The target is a DUF6314 domain-containing protein from Streptomyces.

Target sequence: MAHLTGRWTVHRVLRDLATGQEGTFRGTAVFRPAAGATHLLHVEDGGLTWNGVTGRAGRTLLLYGRPDGTADVRFADGRPFHPLDLRTGHWTTRHPCGRDRYDGTFTVVSADEWRLTWRTTGPAKDQLQHSVYRRADRP

Starting nanobody sequence: QLQLVESGGGLVQAGGSMRLSCAASGSIRGYTMGWHRQAPGKQRELVAAISDRGTKYDDSVKGRFTISRDNTKNTVYLQMNSLKVEDTAVYYCARMWRFGFFYYEYWGQGTQVTVSS

Modelled complex:
Amino acid sequence: MAHLTGRWTVHRVLRDLATGQEGTFRGTAVFRPAAGATHLLHVEDGGLTWNGVTGRAGRTLLLYGRPDGTADVRFADGRPFHPLDLRTGHWTTRHPCGRDRYDGTFTVVSADEWRLTWRTTGPAKDQLQHSVYRRADRP
Amino acid sequence: QLQLVESGGGLVQAGGSMRLSCAASGSIRGYTMGWHRQAPGKQRELVAAISDRGTKYDDSVKGRFTISRDNTKNTVYLQMNSLKVEDTAVYYCARMWRFGFFYYEYWGQGTQVTVSS
């Protein structure tokens, strides 16, 4: 498991390929221990622009580490999301959900940069999120 | 720019009541709107949500808090009754937006609610 703990800058492009609508998210991501240290919180906070409309926005995921250095990723409400294994610097995950499919690709570029693509496809849906995370130094 | 502006917070004695308002600069019609709160040193937590399908409340506030909205004024309200010291927090209004698997939450600046014993 790469050392995700700490603070990162995030630049994300969002594209709805079915409609041609686009957006960006620019902000920070913090991976920090939850109370009781049972898991990491992945908290994002920034500016979300969608179709020309900008507002402050964020999201939260949970990461439950395993002894072998892998993790289980969960949504903020605790529902399962996907496994994560970055020990080789590259990870793909695929999750069918009803008539939709969610494809994730993680790439560790360096100690200070990693990238993530999510593609969601379904009968009337083709959505893309591409994110670049760059380590923000801590004193 | 979408802005959510909370108001109505302040100091109140335990057992008292308070009504929060959230004015949106854009339409709230068709969205899920929510109130979240964050106490010092704690994570932000959902308190109440309202959508076309109805309302949802955290168990700790059920029966005491009521969320409502006025779509013509683009305003969401939180009526808080029987307030307790543990309700002390900054309260945030949110408009929820889904893209792919993810819910993004547009947030306001927050309004402080302080409940004294």

Every structure and every verdict on binding here is computed, not measured.

## Variant 1: G100→S and Y106→R

Problem: In the binder's CDR3 loop, the G100 backbone hydrogen-bonds to target Q127, while Y106 rests against target L48 and G55. What follows from G100→S with Y106→R?

Solution: The pair is predicted to diminish binding greatly, so the start remains the working design. No reliable pose emerges. Arginine may suit the nonpolar L48 poorly, but the two changes are not separated here.

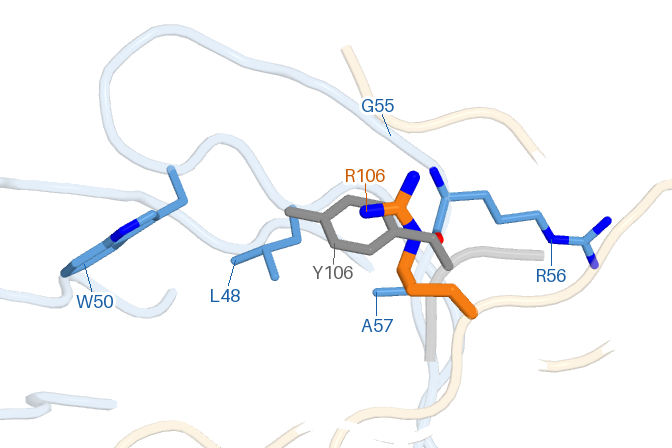
Y106→R near target L48 and G55, with the old side chain gray, the new one orange and target residues blue. Only one of the repeated predictions is pictured each time, with dashes for its possible hydrogen bonds; the text follows the consensus of the predictions, so the two can differ.

## Variant 2: F102→Y

Problem: Binder F102, also in CDR3, lies against target R59, F81 and W118. Does the hydroxyl added by F102→Y matter?

Solution: The change is computed to be neutral and is not kept. Tyrosine retains those contacts, reaches target Q129 and hydrogen-bonds to W118. That bond may only repay the cost of taking the hydroxyl out of water.

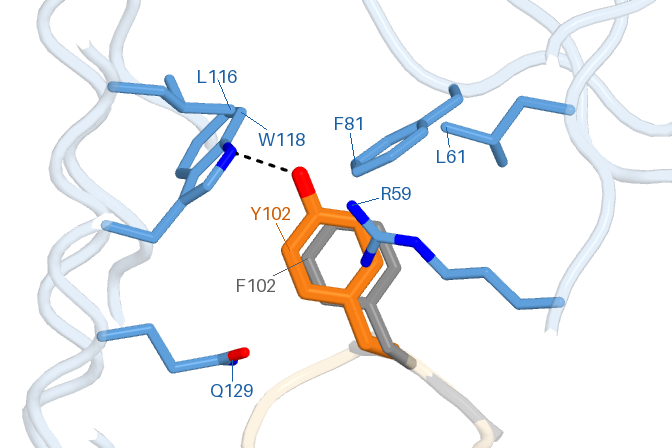
F102→Y among target R59, F81, W118 and Q129.

## Variant 3: F99→L

Problem: CDR3 residue F99 touches target L14, R15, D16, W50, Q127 and Q129, and its backbone hydrogen-bonds to Q129. How does F99→L fare?

Solution: This variant is less likely to bind, by the model, and F99 stays. Its placement is uncertain, but leucine plausibly covers less of this broad patch than a ring does.

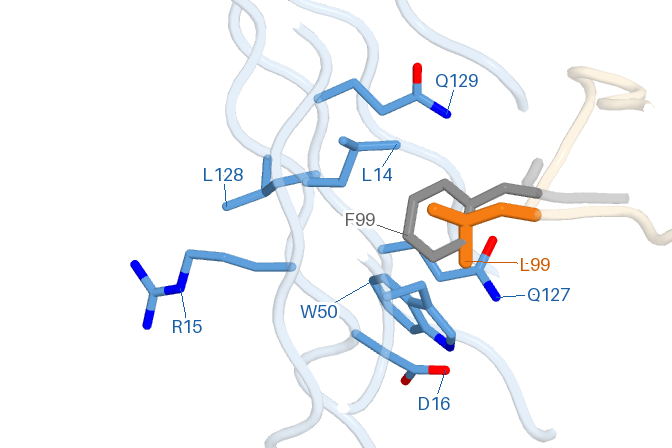
F99→L beside target L14, W50 and Q127.

## Variant 4: F102→D

Problem: F102→D puts a small acid where the binder's ring meets target R59, F81 and W118. What is the effect?

Solution: Predicted binding is about the same, and F102 is retained. Aspartate loses both aromatic partners but forms a salt bridge with R59 and a hydrogen bond to target Q129, while binder Y104 gains target F25. In this design, the gains seem to offset the lost packing.

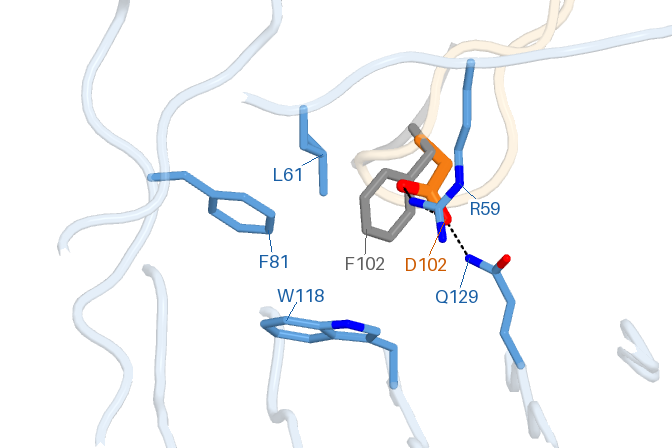
F102→D near target R59, W118 and Q129.

## Variant 5: Y104→R and E105→T

Problem: In CDR3, Y104 hydrogen-bonds to target R12, R59 and Q129 and leans on L14, L48 and R59. Binder E105 pairs backbones with target G58. What do Y104→R and E105→T do together?

Solution: They are computed to be highly unfavorable and are dropped. The model cannot place this binder with confidence. Repulsion between the new arginine and the two target arginines is a likely factor, though threonine may contribute.

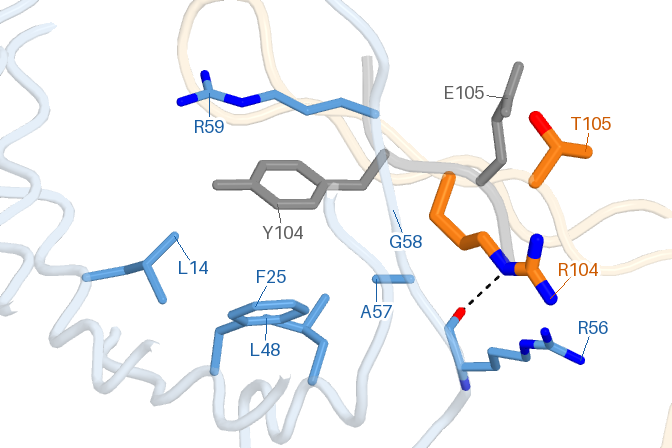
Y104→R and E105→T with target L14, L48, G58 and R59.

## Variant 6: Y103→N

Problem: CDR3 residue Y103 only grazes target G58 and R59. Does Y103→N make a difference?

Solution: It is predicted to boost binding, and N103 enters the working design. Asparagine makes the same faint contact, so the interface offers no explanation. An effect on the loop's shape is possible.

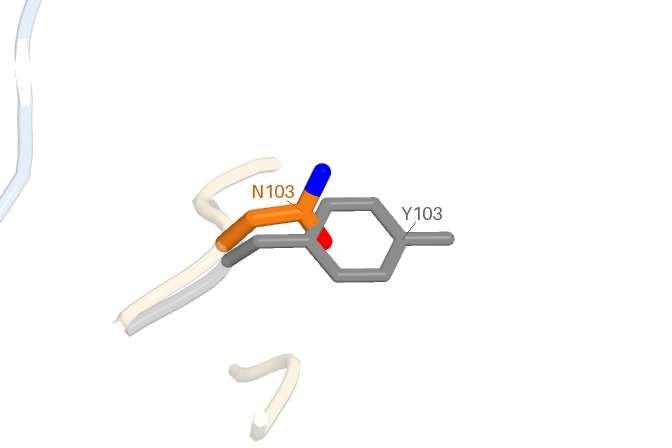
Y103→N, with no target residue near enough to draw.

## Variant 7: F99→L and E105→H

Problem: Binder F99 covers the patch around target L14 and W50, and E105 bonds to the backbone of target G58. What happens with F99→L plus E105→H?

Solution: By the model, the variant is far less likely to bind, and it is set aside. Histidine keeps the backbone bond, but leucine touches only target L14, W50 and Q129. That shrinking footprint probably matters, despite new binder contacts with target V53.

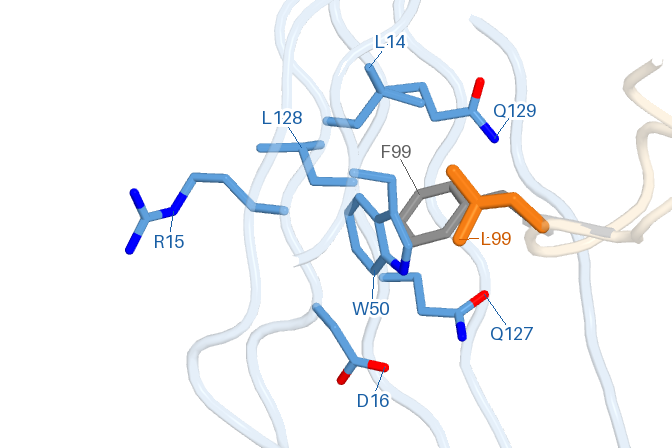
F99→L against target L14, W50 and Q129.

## Variant 8: F99→D and F102→R

Problem: Binder F99 sits on target L14 and W50, while F102 now meets target R59, L61, F81, W118 and Q129. How are F99→D and F102→R received?

Solution: The combination is computed to be strongly unfavorable, so both rings remain. There is no trustworthy pose to inspect. Burying charges on largely nonpolar surfaces could be costly, as could an arginine beside R59.

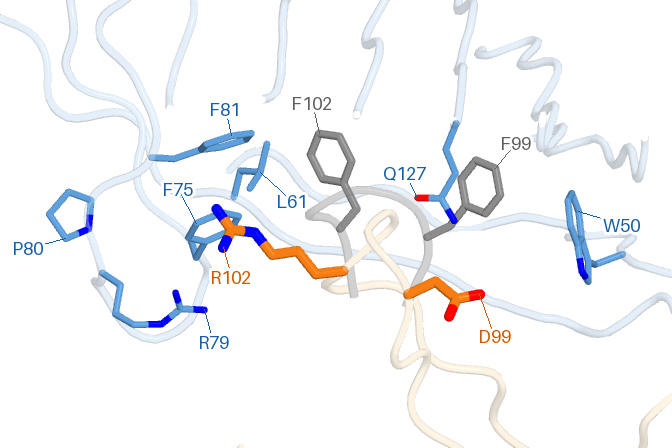
F99→D and F102→R laid onto the earlier design's pose, near target W50, L61 and F81.

## Variant 9: F99→L

Problem: With N103 in place, binder F99 still spans target L14, R15, D16, W50, Q127 and Q129. What does F99→L do alone?

Solution: It is predicted to diminish binding sharply and is not adopted. Leucine no longer reaches R15 or D16. Binder W97 also loses target L14, and Y104 its packing against target R59, suggesting that the ring helps seat its neighbors.

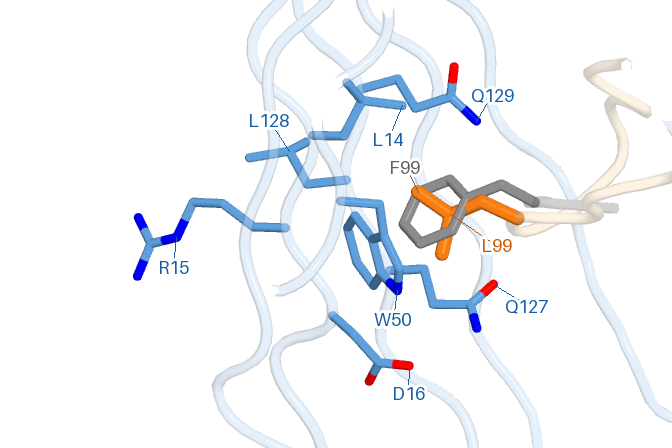
F99→L facing target L14, R15, D16 and W50.

## Variant 10: G100→D

Problem: Binder G100 has no side chain and bonds to target Q127 through its backbone. What comes of G100→D?

Solution: The result is much less likely to bind, by the model, and glycine stays. No dependable pose is found. Perhaps the site cannot accommodate a carboxylate, which needs room and either water or polar partners.

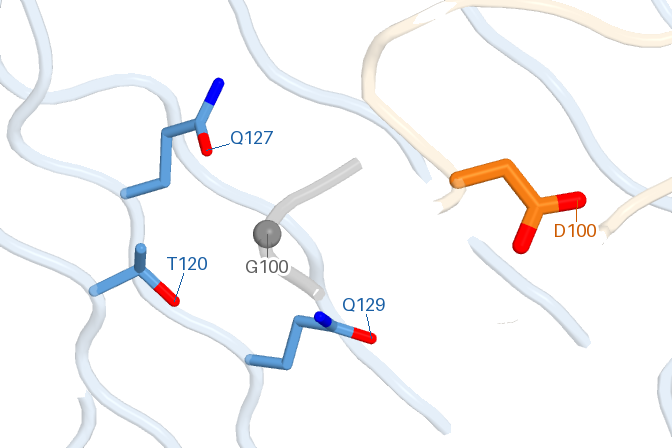
G100→D laid onto the earlier design's pose, beside target T120, Q127 and Q129.

## Variant 11: E105→Y

Problem: Binder E105 holds target G58 through a bond between backbones. Does exchanging the side chain, E105→Y, matter?

Solution: The change is computed to be favorable, and Y105 joins N103 in the working design. The same bond persists, so contacts do not explain the gain. Tyrosine's preference for extended backbones may help it pair with this target strand.

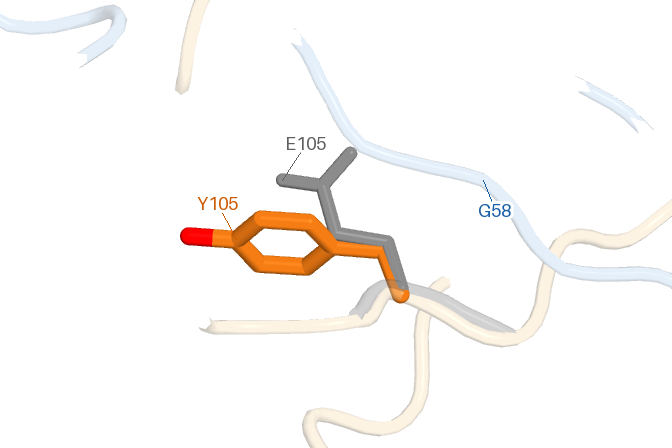
E105→Y next to target G58.

## Variant 12: F99→Y and Y104→Q

Problem: Binder F99 lies over target L14 and W50, and Y104 hydrogen-bonds to target R12, R59 and Q129. Where do F99→Y and Y104→Q lead?

Solution: Together they are predicted to diminish binding steeply, and neither is kept. Y99 adds hydrogen bonds to the target backbone at R15, D16 and L128, but Q104 only brushes target L48, R59 and Q129. Losing the Y104 network is the likelier cause, though it is not isolated.

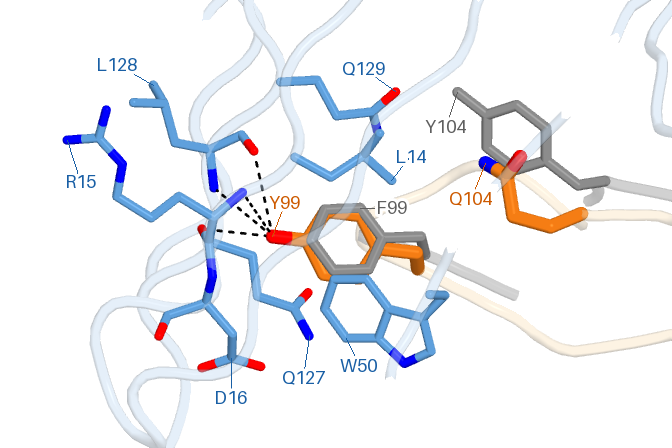
F99→Y and Y104→Q with target R15, D16, L128 and Q129.

## Variant 13: F101→P

Problem: CDR3 residue F101 nestles among target F75, F81 and Y102. What does the backbone-constraining F101→P do?

Solution: The variant is about as likely to bind, by the model, and F101 stays. Proline touches the same three aromatic residues, which suggests that a smaller nonpolar ring can serve here.

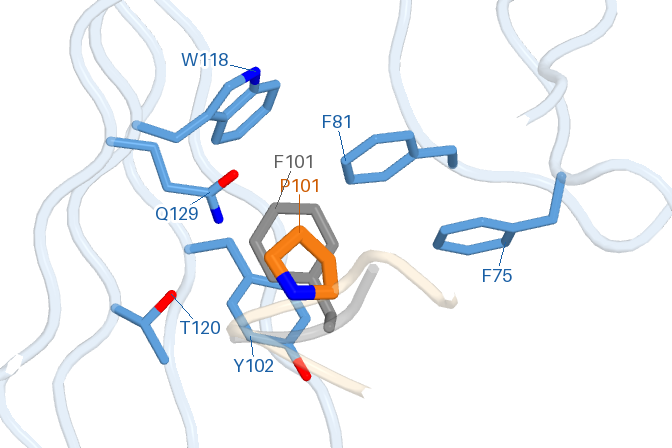
F101→P among target F75, F81 and Y102.

## Variant 14: Y105→H and Y106→I

Problem: Binder Y105 pairs with the backbone of target G58, and Y106 covers target L48, G55 and A57. How do Y105→H and Y106→I fare?

Solution: This pair is computed to be very unfavorable, and both tyrosines remain. Histidine loses the backbone bond, isoleucine keeps only G55, and several contacts elsewhere disappear. The segment appears to loosen from the target strand, and either change could be responsible.

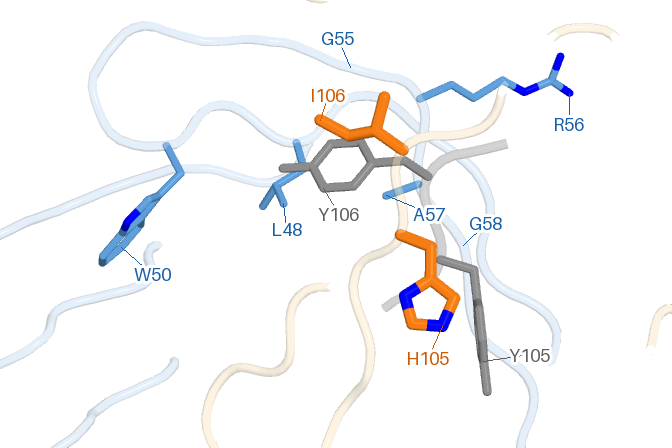
Y105→H and Y106→I along target L48, G55, A57 and G58.

## Variant 15: W97→M and G100→S

Problem: CDR3 residue W97 contacts target L14, L48 and W50, and the G100 backbone bonds to target Q127. What results from W97→M with G100→S?

Solution: The pair is predicted to boost binding, and both enter the working design. Methionine keeps L48 and W50, while serine keeps the Q127 bond and adds one to target T120. Binder L2 and Y106 gain target V53, although F99 loses target D16 and Y104 its hydrogen bond to target R59. The serine bond or methionine's flexibility may help, but neither can be credited alone. Serine's acceptance here casts suspicion on Y106→R in variant 1.

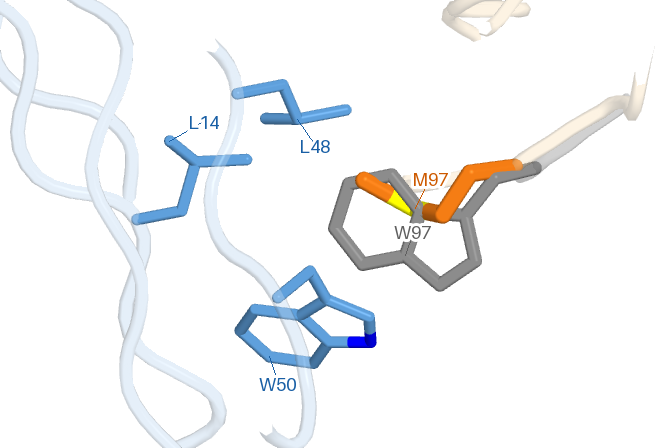
W97→M beside target L14, L48 and W50.

## Variant 16: F99→L and N103→E

Problem: Binder F99 now touches target L14, R15, W50, Q127 and Q129, while N103 skims target G58 and R59. What about F99→L with N103→E?

Solution: By the model, this variant is less likely to bind, so the working design stands. Leucine loses R15, and glutamate remains at the fringe of the interface. The missing ring is the probable cost.

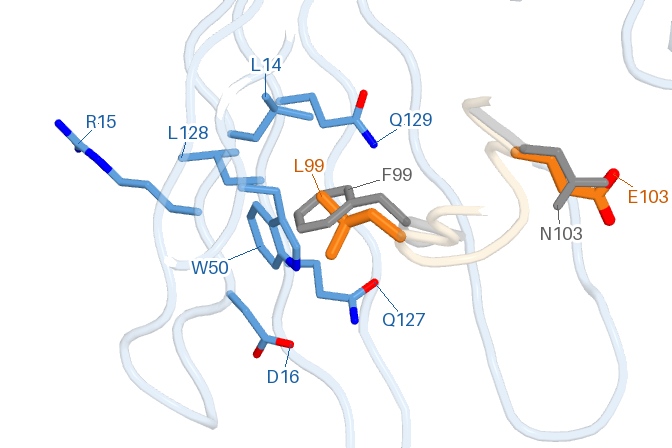
F99→L and N103→E with target L14, R15 and W50.

## Variant 17: F99→L

Problem: Suppose binder N103 is left alone and only F99→L is made, on the same patch around target L14 and W50. What is the outcome?

Solution: The change is computed to be strongly unfavorable and is discarded. Leucine holds only L14 and W50. Binder Y104 gains target F25 but loses L14 and its bond to target Q129, again suggesting that F99 supports its neighbors. N103→E may have softened the loss in variant 16, though its contacts do not show how.

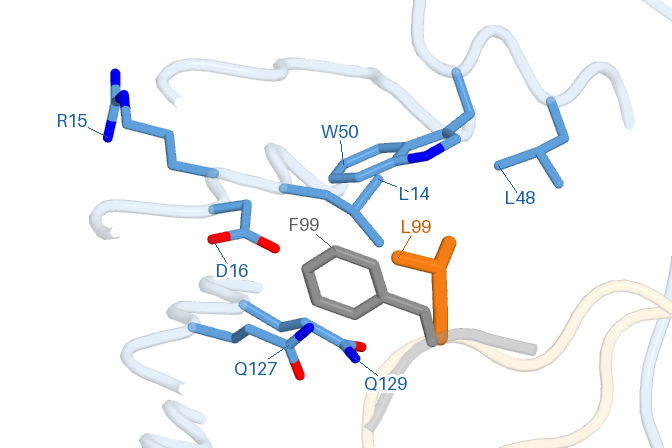
F99→L near target L14, W50, Q127 and Q129.

## Variant 18: F102→D

Problem: Binder F102 rests on target R59, F81, W118 and Q129. What does F102→D do in the present working design?

Solution: It is predicted to diminish binding greatly, and F102 stays. As in variant 4, aspartate forms a salt bridge with R59 and binder Y104 gains target F25, but now aspartate has no bond to Q129. The compensation for lost packing seems to depend on the surrounding loop.

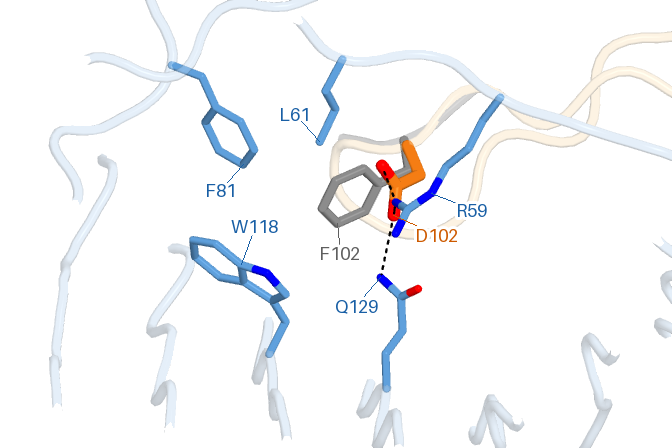
F102→D among target R59, F81, W118 and Q129.

## What the predictions favor

The best design of the series carries W97→M, G100→S, Y103→N and E105→Y, and by the model it is far more likely to bind than the start.

Final sequence: QLQLVESGGGLVQAGGSMRLSCAASGSIRGYTMGWHRQAPGKQRELVAAISDRGTKYDDSVKGRFTISRDNTKNTVYLQMNSLKVEDTAVYYCARMMRFSFFNYYYWGQGTQVTVSS

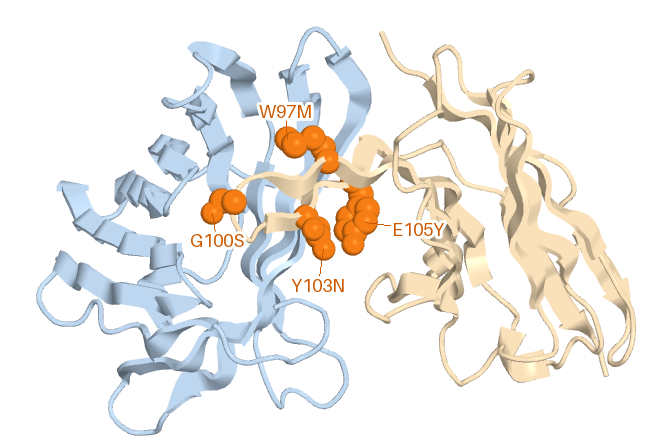
The final complex, with the target pale blue, the binder pale orange and side chains that differ from the start as orange spheres.

The predictions favor a CDR3 that lays aromatic side chains across the target's strands. The clearest case is binder F99, over target L14 and W50, where leucine consistently lowers predicted binding. Binder position 102 is safest as an aromatic ring against target R59, F81 and W118. Binder Y104, bonded to target R12 and Q129, and Y106, on target L48 and G55, also look important, although both are changed only in pairs. Binder L2, Y105 and W107 secure the target backbone at T54, G58 and R56, respectively.

Elsewhere in the binder, the model prefers asparagine to tyrosine at 103, tyrosine to glutamate at 105, and methionine at 97 together with a small serine at 100. Position 101 accepts either phenylalanine or proline. The predictions argue against shrinking F99, placing aspartate at 100, or trading the rings at 99, 102, 104 and 106 for charged side chains, even when a salt bridge is available.